# Designing an antibody Fv against a trigger factor domain protein

The target is a trigger factor C-terminal domain-containing protein from Candidatus Moranbacteria, or possibly one domain of it. Its site is almost entirely helical and mixes charged and hydrophobic side chains.

Target sequence: MALDQEALKKELIEAFHLEDVPEDKQEMLLAKIGESLMKRIFLETMEKMGDDGVKEYEALLEKEPTQETIEVFLESKIPGYNIFIRGVVTKFKEEMVEGAK

Starting design: VH: QITLKESGPTLVKPTQTLTLTCTVSGFSRIAFLVHWIRQPPGKALEWLGVIINRLFKGYNAAFMSRLTITKDNSKNQVVLTMNNMDPVDTATYYCAREDTDRFAFQYWGQGTLVTVSS VL: DIQMTQSPSSLSASVGDRVTITCKASQDILNELAWYQQKPGKAPKLLIYDAKNLQTGVPDRFSGSGYGTDFTFTISSLQPEDIATYFCQQLSLSSSTFGQGTKLEIK

Here is the predicted structure of the unmutated complex.
């Protein structure tokens, strides 16, 4: 959802203290942070689904599914997927902020 | 215990295609990445590419025109294919594993030296 | 394309010396940097991950610091067994770059 993406962007700006960074550098840093977060979400999701879940996911992706179909599948494998994602985001922020110190 | 082992030919002629296999063994996490790295004698490490699954791969731009990495989950194997080998491609080739709790290569194979010469 | 510039390329030090090696990234990589030790004929060994975290089983004379673009690796008191080449590494989801290495010798 567009609001959720804007809320996440604002959250990351606050967590990484980017409020005073020039806009062009802020966008580069947010892109890097977003890439790192996506990597963690992807890997944690695959680990949570287990070997059989990953095989089913790969088979699903071969069919070029809609985003809605992917979301239904992920929820079926990880009940409460949105809560799971929030947990990954929270841990990611804590680790990256600690690394900046 | 997790281990990786590279296998394949140790001598390749110029223009030939190199095929190396990385066998991953031991009880392990499901979500891991396998990387290929090479090291010419006496020189720096050069990252070649990564595979997670058949849909998620990455290649070093300098090699991507002649490099393919594939994964065979039924045999726990990751295969490197590099076309049009040249004597400058002589190097020790490593596979390495990245897990979700380390953004680094915690596990390495012992490496295999591939010599490219006539 | 992220470049990793490692310095110095070689250095000699005495047992007990403090040794410092630096890596500079061409763009911000957060804390996504690792340090490796490699002895002749062997695969690299992970020492430090996420810029500052000591890998299990690595002696605490090894340390790392930095965030963003400038990173430092330190051996607080050099030991004879620390003769090796040291590499930094940037690692992202689909790409990685190693520094050119620092060859460490004992005087």
């Amino acid at each position: 959802m567009a609001l959720d993406q804007e809320a996440l962007k604002k959250e990351l700006i606050e967590a990484f203290h980017l409020e005073d960074v020039p806009e062009d550098k802020q966008e580069m840093l947010l892109a890097k942070i977003g890439e790192s977060l996506m990597k963690r979400i992807f890997l944690e999701t695959m680990e949570k689904m287990g070997d059989d879940g990953v095989k089913e996911y790969e088979a699903l992706l071969e069919k070029e599914p809609t985003q809605e179909t992917i979301e239904v599948f992920l929820e079926s494998k990880i009940p409460g997927y949105n809560i799971f994602i929030r947990g990954v985001v929270t841990k990611f922020k804590e680790e990256m902020v600690e690394g900046a110190k | 215990q997790i281990t990786l082992k590279e296998s394949g030919p140790t001598l390749v002629k110029p223009t030939q295609t190199l095929t190396l296999t990385c066998t991953v063994s031991g009880f392990s996490r499901i979500a891991f990445l396998v990387h290929w790295i090479r090291q010419p004698p006496g020189k720096a490490l050069e990252w070649l590419g990564v595979i997670i699954n058949r849909l998620f791969k990455g290649y070093n731009a300098a090699f991507m025109s002649r490099l393919t990495i594939t994964k065979d989950n039924s045999k726990n194997q990751v295969v490197l294919t590099m076309n049009n080998m040249d004597p400058v491609d002589t190097a020790t080739y490593y596979c390495a594993r990245e897990d979700t709790d380390r953004f680094a290569f915690q596990y390495w194979g012992q490496g295999t030296l591939v010599t490219v010469s006539s | 394309d992220i470049q990793m510039t490692q310095s110095p390329s070689s250095l000699s030090a005495s047992v007990g010396d403090r040794v410092t090696i630096t890596c500079k990234a061409s763009q911000d990589i957060l804390n996504e940097l690792a340090w490796y030790q490699q002895k002749p004929g062997k695969a690299p060994k992970l020492l430090i991950y996420d810029a500052k975290n000591l890998q299990t089983g690595v002696p605490d004379r090894f340390s790392g610091s930095g965030y963003g673009t400038d990173f430092t690796f330190t051996i607080s008191s050099l030991q004879p067994e620390d003769i090796a080449t040291y590499f930094c590494q940037q690692l992202s989801l689909s790409s990685s770059t190693f520094g050119q290495g620092t060859k460490l010798e004992i005087k």

Residues are numbered sequentially along each chain, not by an antibody scheme. Binder residues are marked VH or VL. All structures and binding effects are model predictions, so experiments might show something different.

Each candidate is made from, and compared with, the current lead, which is initially the starting design.

## 1. VH A31G and F103I

VH Ala31 touches target Leu43, Met46 and Glu47, while VH Phe103 rests against target Lys39 and Arg40. What happens when both shrink?

Result: Predicted binding is reduced, and no reliable pose emerges. Either change could cost packing.

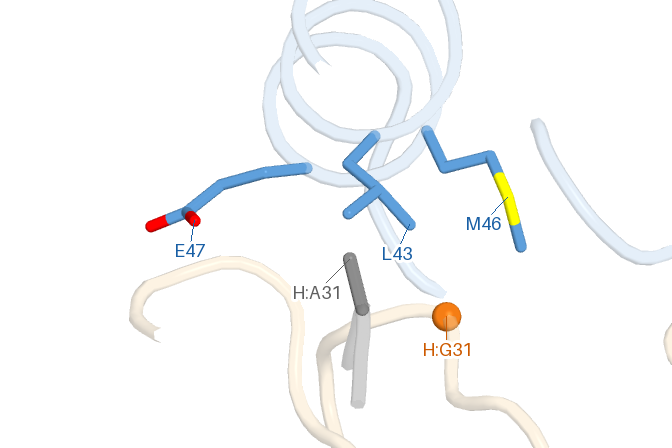
VH A31G is shown with the old side chain gray, the new one orange, and target Leu43, Met46 and Glu47 blue. Each close-up shows one of several predicted models, with close polar atoms joined by dashes; a bond that most other predictions lack is treated as absent in the text.

## 2. VH I52L and N53D

In CDR-H2, VH Ile52 meets target Phe42 and Met46, and VH Asn53 meets target Glu58. How do leucine and aspartate compare?

Result: The predicted loss is large, with the binder's placement uncertain. Altered branching or repulsion from target Glu58 might contribute.

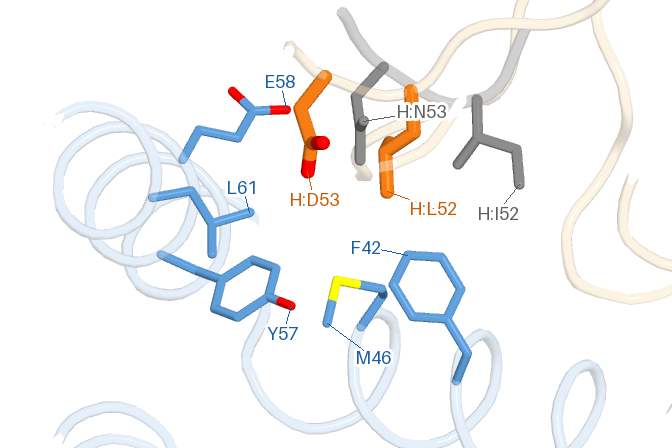
VH I52L and N53D appear with target Phe42, Met46 and Glu58.

## 3. VH I30Y

VH Ile30 in CDR-H1 lies against target Gly50 and Asp51 and makes a backbone hydrogen bond to target Glu47. Does tyrosine suit this spot?

Result: The change is computed to be strongly unfavorable. No dependable structure shows why, though the ring may be too bulky.

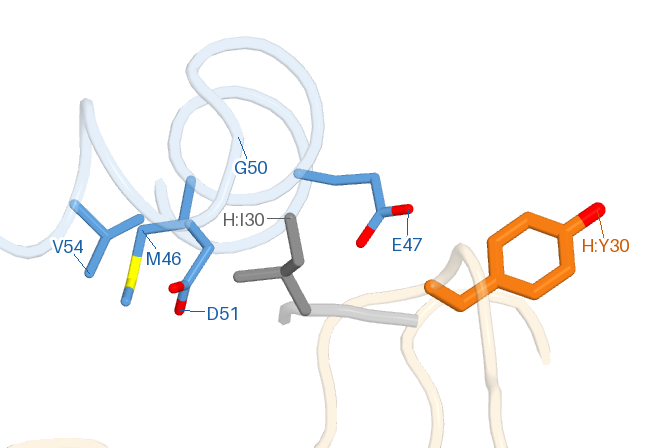
VH I30Y is overlaid on the earlier pose near target Glu47, Gly50 and Asp51.

## 4. VH R29P

VH Arg29, also in CDR-H1, touches target Glu47. What does proline do here?

Result: Predicted binding is greatly reduced, and the pose is unresolved. Proline restricts the backbone and could distort the loop.

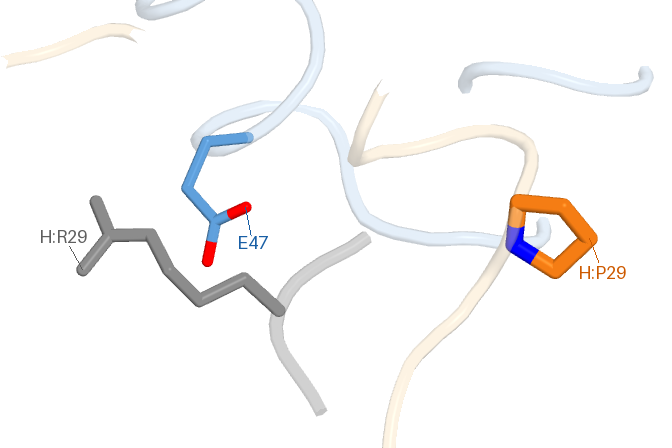
VH R29P is overlaid on the earlier pose beside target Glu47.

## 5. VL E32G

VL Glu32 in CDR-L1 forms a salt bridge with target Lys32 and a hydrogen bond to target Ser36. How does glycine fare?

Result: A large predicted loss follows, without a trustworthy pose. Removing the carboxylate that makes those bonds is the likely cause.

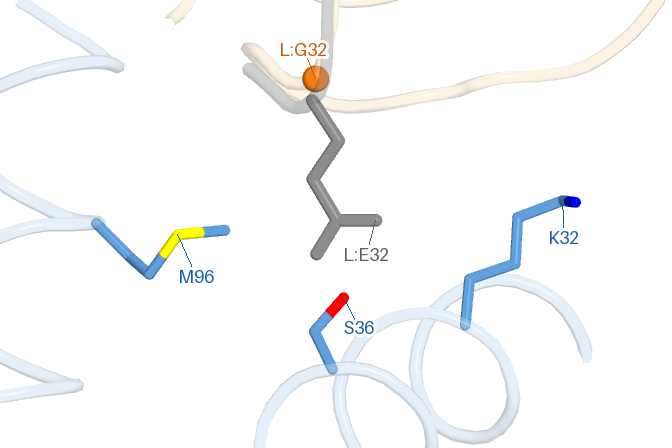
VL E32G is drawn with target Lys32, Ser36 and Met96.

## 6. VH I30L and R54I

VH Ile30 contacts target Glu47, Gly50 and Asp51, and VH Arg54 in CDR-H2 touches target Glu62. What follows from substituting leucine and isoleucine?

Result: Predicted binding is essentially unchanged, so the current lead stays. VH Leu30 only grazes target Asp51 and Val54, and CDR-H1 gives up contacts with target Met46 and Glu47. VH Ile54 touches target Glu58 and Glu62, with a backbone hydrogen bond to the former, which also gains a salt bridge to VH Lys71. These shifts may cancel out.

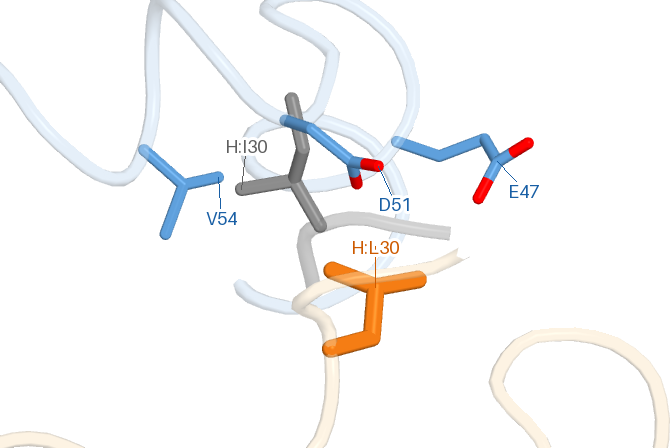
VH I30L appears near target Glu47, Asp51 and Val54, with the old binder overlaid on the new pose.

## 7. VL S92D

VL Ser92 in CDR-L3 makes a backbone hydrogen bond to target Lys39. What is the effect of an acid here?

Result: Predicted binding is sharply reduced. The geometry is uncertain, but aspartate may crowd the spot or repel nearby target Glu35.

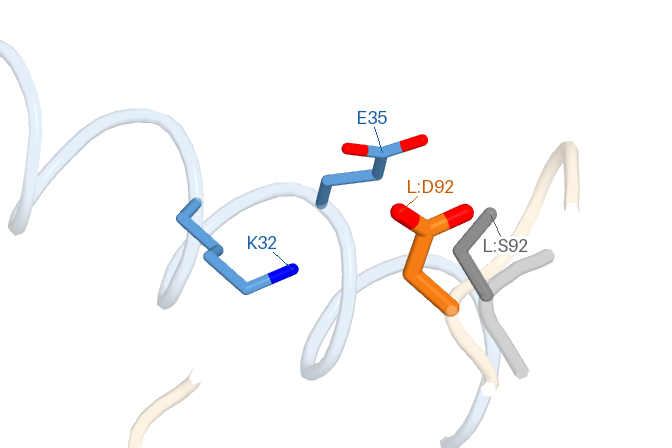
VL S92D is shown beside target Lys32 and Glu35.

## 8. VL N31V

VL Asn31 in CDR-L1 rests on target Met96. How does nonpolar valine compare?

Result: It is computed to be unfavorable, and the complex cannot be placed reliably. This position may prefer a polar side chain.

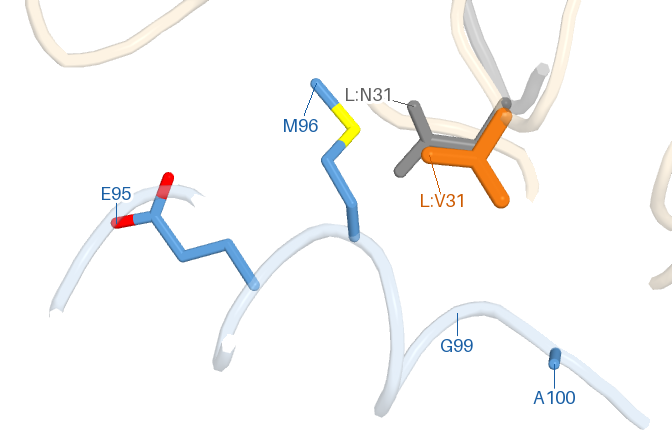
VL N31V appears with target Glu95, Met96 and Gly99.

## 9. VL E32Y

VL Glu32 bonds with target Lys32 and Ser36. What if tyrosine takes its place?

Result: The predicted loss is large, with no settled pose. Since tiny glycine and bulky tyrosine both lose, the negative charge probably matters.

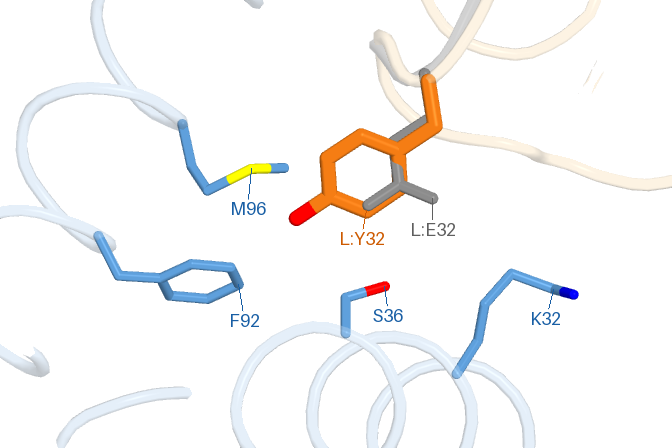
VL E32Y is drawn with target Lys32, Ser36, Phe92 and Met96.

## 10. VL S92V

VL Ser92 reaches target Lys39 through a backbone hydrogen bond. Does uncharged valine suit the position?

Result: Valine is computed to be strongly unfavorable, leaving the arrangement unclear. Together with aspartate, this suggests a need for serine's small size or its hydroxyl.

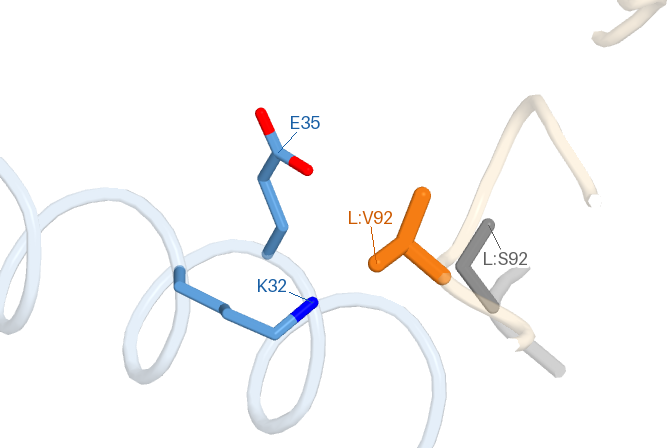
VL S92V is shown near target Lys32 and Glu35.

## 11. VH I52F

VH Ile52 sits against target Phe42 and Met46. What does an aromatic ring do there?

Result: Predicted binding is improved, and this candidate becomes the current lead. VH Phe52 keeps those contacts and reaches target Val54, probably covering the hydrophobic patch more fully.

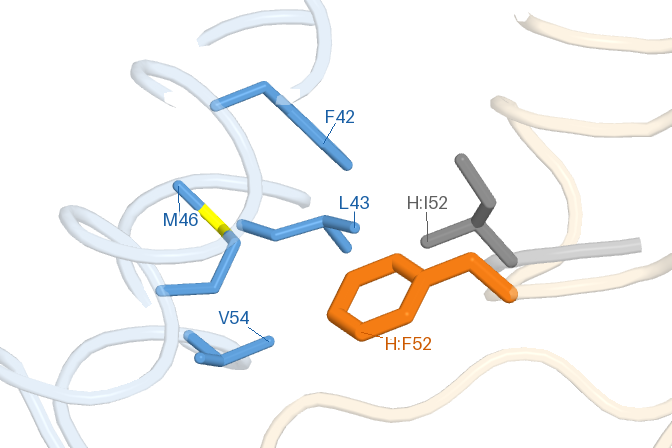
VH I52F appears with target Phe42, Leu43, Met46 and Val54.

## 12. VL L30E

VL Leu30 in CDR-L1 nestles against target Lys32, Ile33 and Met96. How does glutamate fare among them?

Result: Predicted binding is greatly reduced, with no credible pose. Placing a charge against nonpolar side chains likely costs more than the lysine could repay.

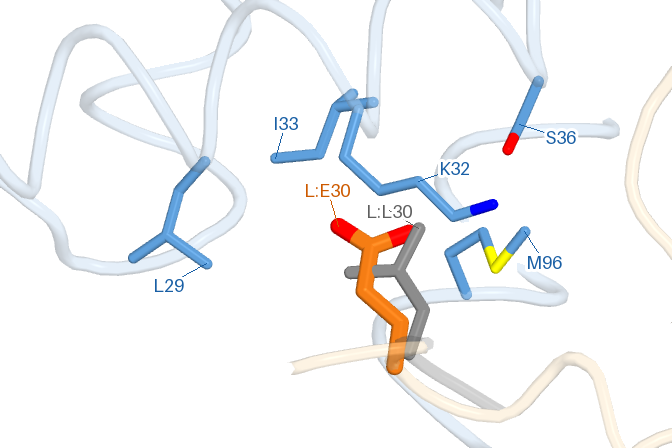
VL L30E is overlaid on the earlier pose near target Lys32, Ile33 and Met96.

## 13. VH R54H

In the current lead, VH Arg54 forms salt bridges with target Glu58 and Glu62. What happens with histidine?

Result: Predicted binding is about the same, and the change is not kept. VH His54 simply rests against target Glu58, suggesting that the salt bridges add little net benefit.

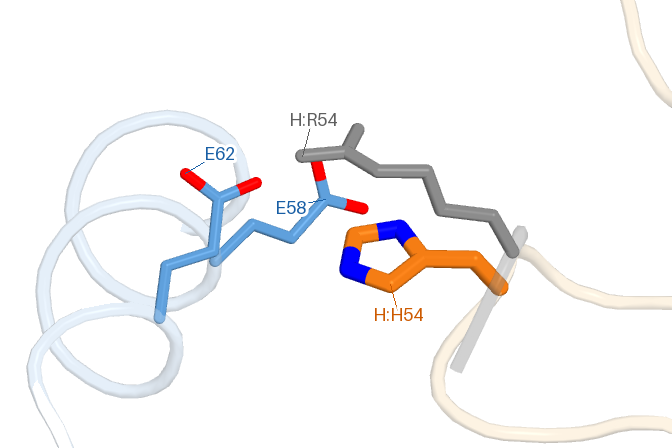
VH R54H is drawn with target Glu58 and Glu62.

## 14. VH R29Y

VH Arg29 now forms a salt bridge with target Glu44 and touches target Glu47. How does tyrosine compare?

Result: It brings a predicted loss. VH Tyr29 only brushes target Asp51. VH Ser28 and Ile30 gain hydrogen bonds to that aspartate, but VH Ile30 leaves target Glu47 and Gly50. The new bonds apparently fail to replace the lost contacts.

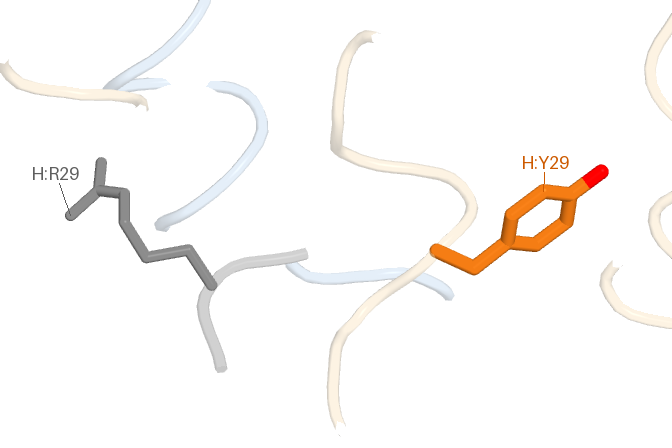
VH R29Y is shown with the old binder overlaid on the new pose and no target residue near enough to draw.

## 15. VH I30L and L55R

VH Ile30 contacts target Glu47, Gly50 and Asp51, while VH Leu55 in CDR-H2 lies along target Glu58, Leu61 and Glu62. What do leucine and arginine bring?

Result: The pair is computed to be unfavorable. VH Leu30 retains only packing against target Glu47, and VH Arg55 touches target Leu61 and hydrogen-bonds to its backbone. Elsewhere, VL Lys52 meets target Gly99, but VL Glu32 loses a salt bridge to target Arg40. Thinner packing may explain the loss, though neither change is isolated.

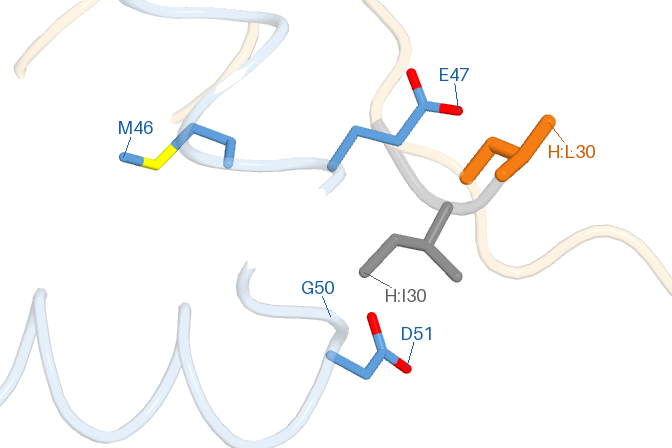
VH I30L appears with target Glu47, Gly50 and Asp51.

## 16. VH A31G

VH Ala31 in CDR-H1 fits against target Leu43, Met46 and Glu47, with a backbone hydrogen bond to the last. What does glycine do alone?

Result: A large predicted loss leaves the pose undetermined. The methyl group probably supplies close packing, and glycine may also loosen the loop.

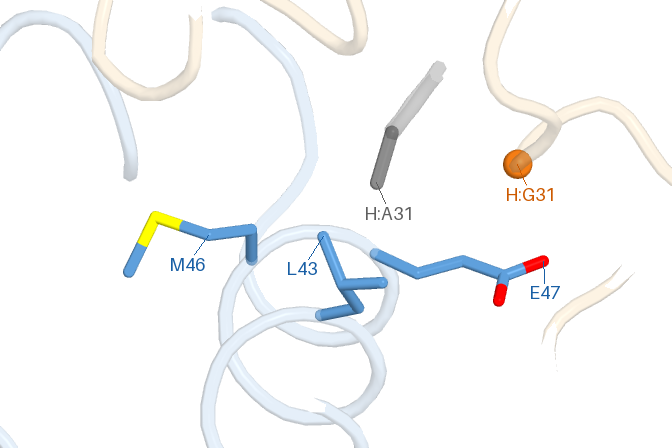
VH A31G is shown beside target Leu43, Met46 and Glu47.

## 17. VH N53D and VL N31K

VH Asn53 touches target Glu58, and VL Asn31 touches target Met96. What happens when both become charged?

Result: There is a predicted gain, and both changes join the current lead. VL Lys31 keeps the methionine contact and hydrogen-bonds to the backbone of target Glu95, while VH Leu55 gains packing against target Phe42 and Tyr57. These additions may outweigh placing VH Asp53 near the like charge of target Glu58, but neither change can be credited separately.

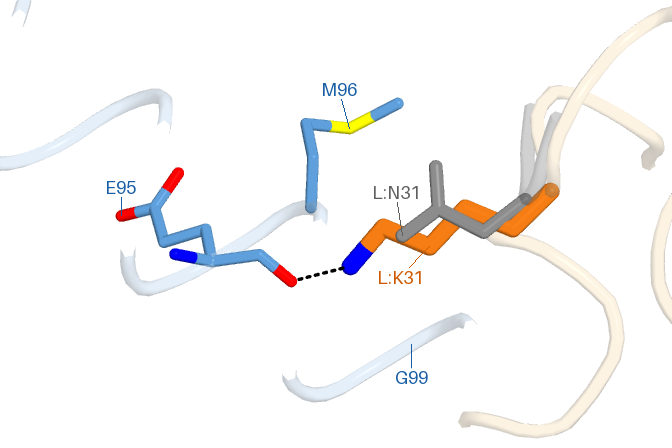
VL N31K is drawn with target Glu95, Met96 and Gly99.

## 18. VL L93F

VL Leu93 in CDR-L3 lies against target Glu35 and Lys39. How does phenylalanine fare?

Result: The change is computed to be favorable and is kept. VL Phe93 retains those contacts, reaches target Met38 and Phe42, and adds a backbone hydrogen bond to target Glu35. Broader hydrophobic coverage is a plausible reason.

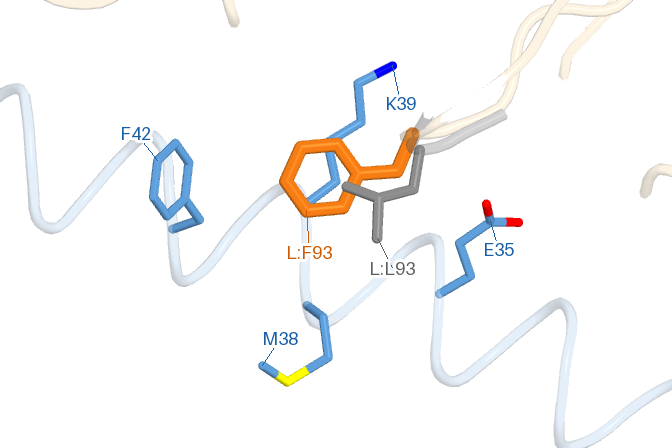
VL L93F appears with target Glu35, Met38, Lys39 and Phe42.

## What this target wants from a binder

Candidate 18 is the best overall, carrying VH I52F and N53D with VL N31K and L93F. Its predicted binding is greatly improved over the start, and its interface is modelled with confidence.

Final design: VH: QITLKESGPTLVKPTQTLTLTCTVSGFSRIAFLVHWIRQPPGKALEWLGVIFDRLFKGYNAAFMSRLTITKDNSKNQVVLTMNNMDPVDTATYYCAREDTDRFAFQYWGQGTLVTVSS VL: DIQMTQSPSSLSASVGDRVTITCKASQDILKELAWYQQKPGKAPKLLIYDAKNLQTGVPDRFSGSGYGTDFTFTISSLQPEDIATYFCQQLSFSSSTFGQGTKLEIK

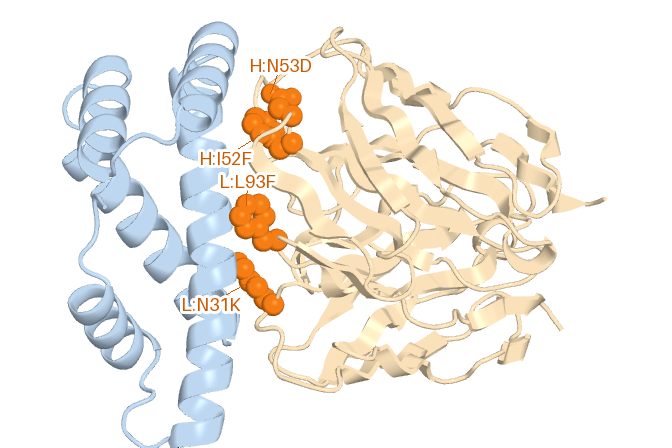
The final complex shows the target in pale blue, the binder in pale orange and the changed side chains as orange spheres.

The predictions favor aromatic rings at VH 52 and VL 93, covering the hydrophobic surface around target Phe42. They also favor keeping nonpolar VL Leu30 against target Ile33 and Met96, acidic VL Glu32 beside target Lys32 and Ser36, and small, polar VL Ser92. In CDR-H1, VH Arg29, Ile30 and Ala31 remain the preferred residues around target Glu47.

VL Lys31 and VH Asp53 are supported only as a pair, while VH 54 appears tolerant of substitution. The predictions argue against glycine at VH 31, proline or tyrosine at VH 29, tyrosine at VH 30, an acid at VL 30 or 92, valine at VL 31 or 92, and removing the charge at VL 32.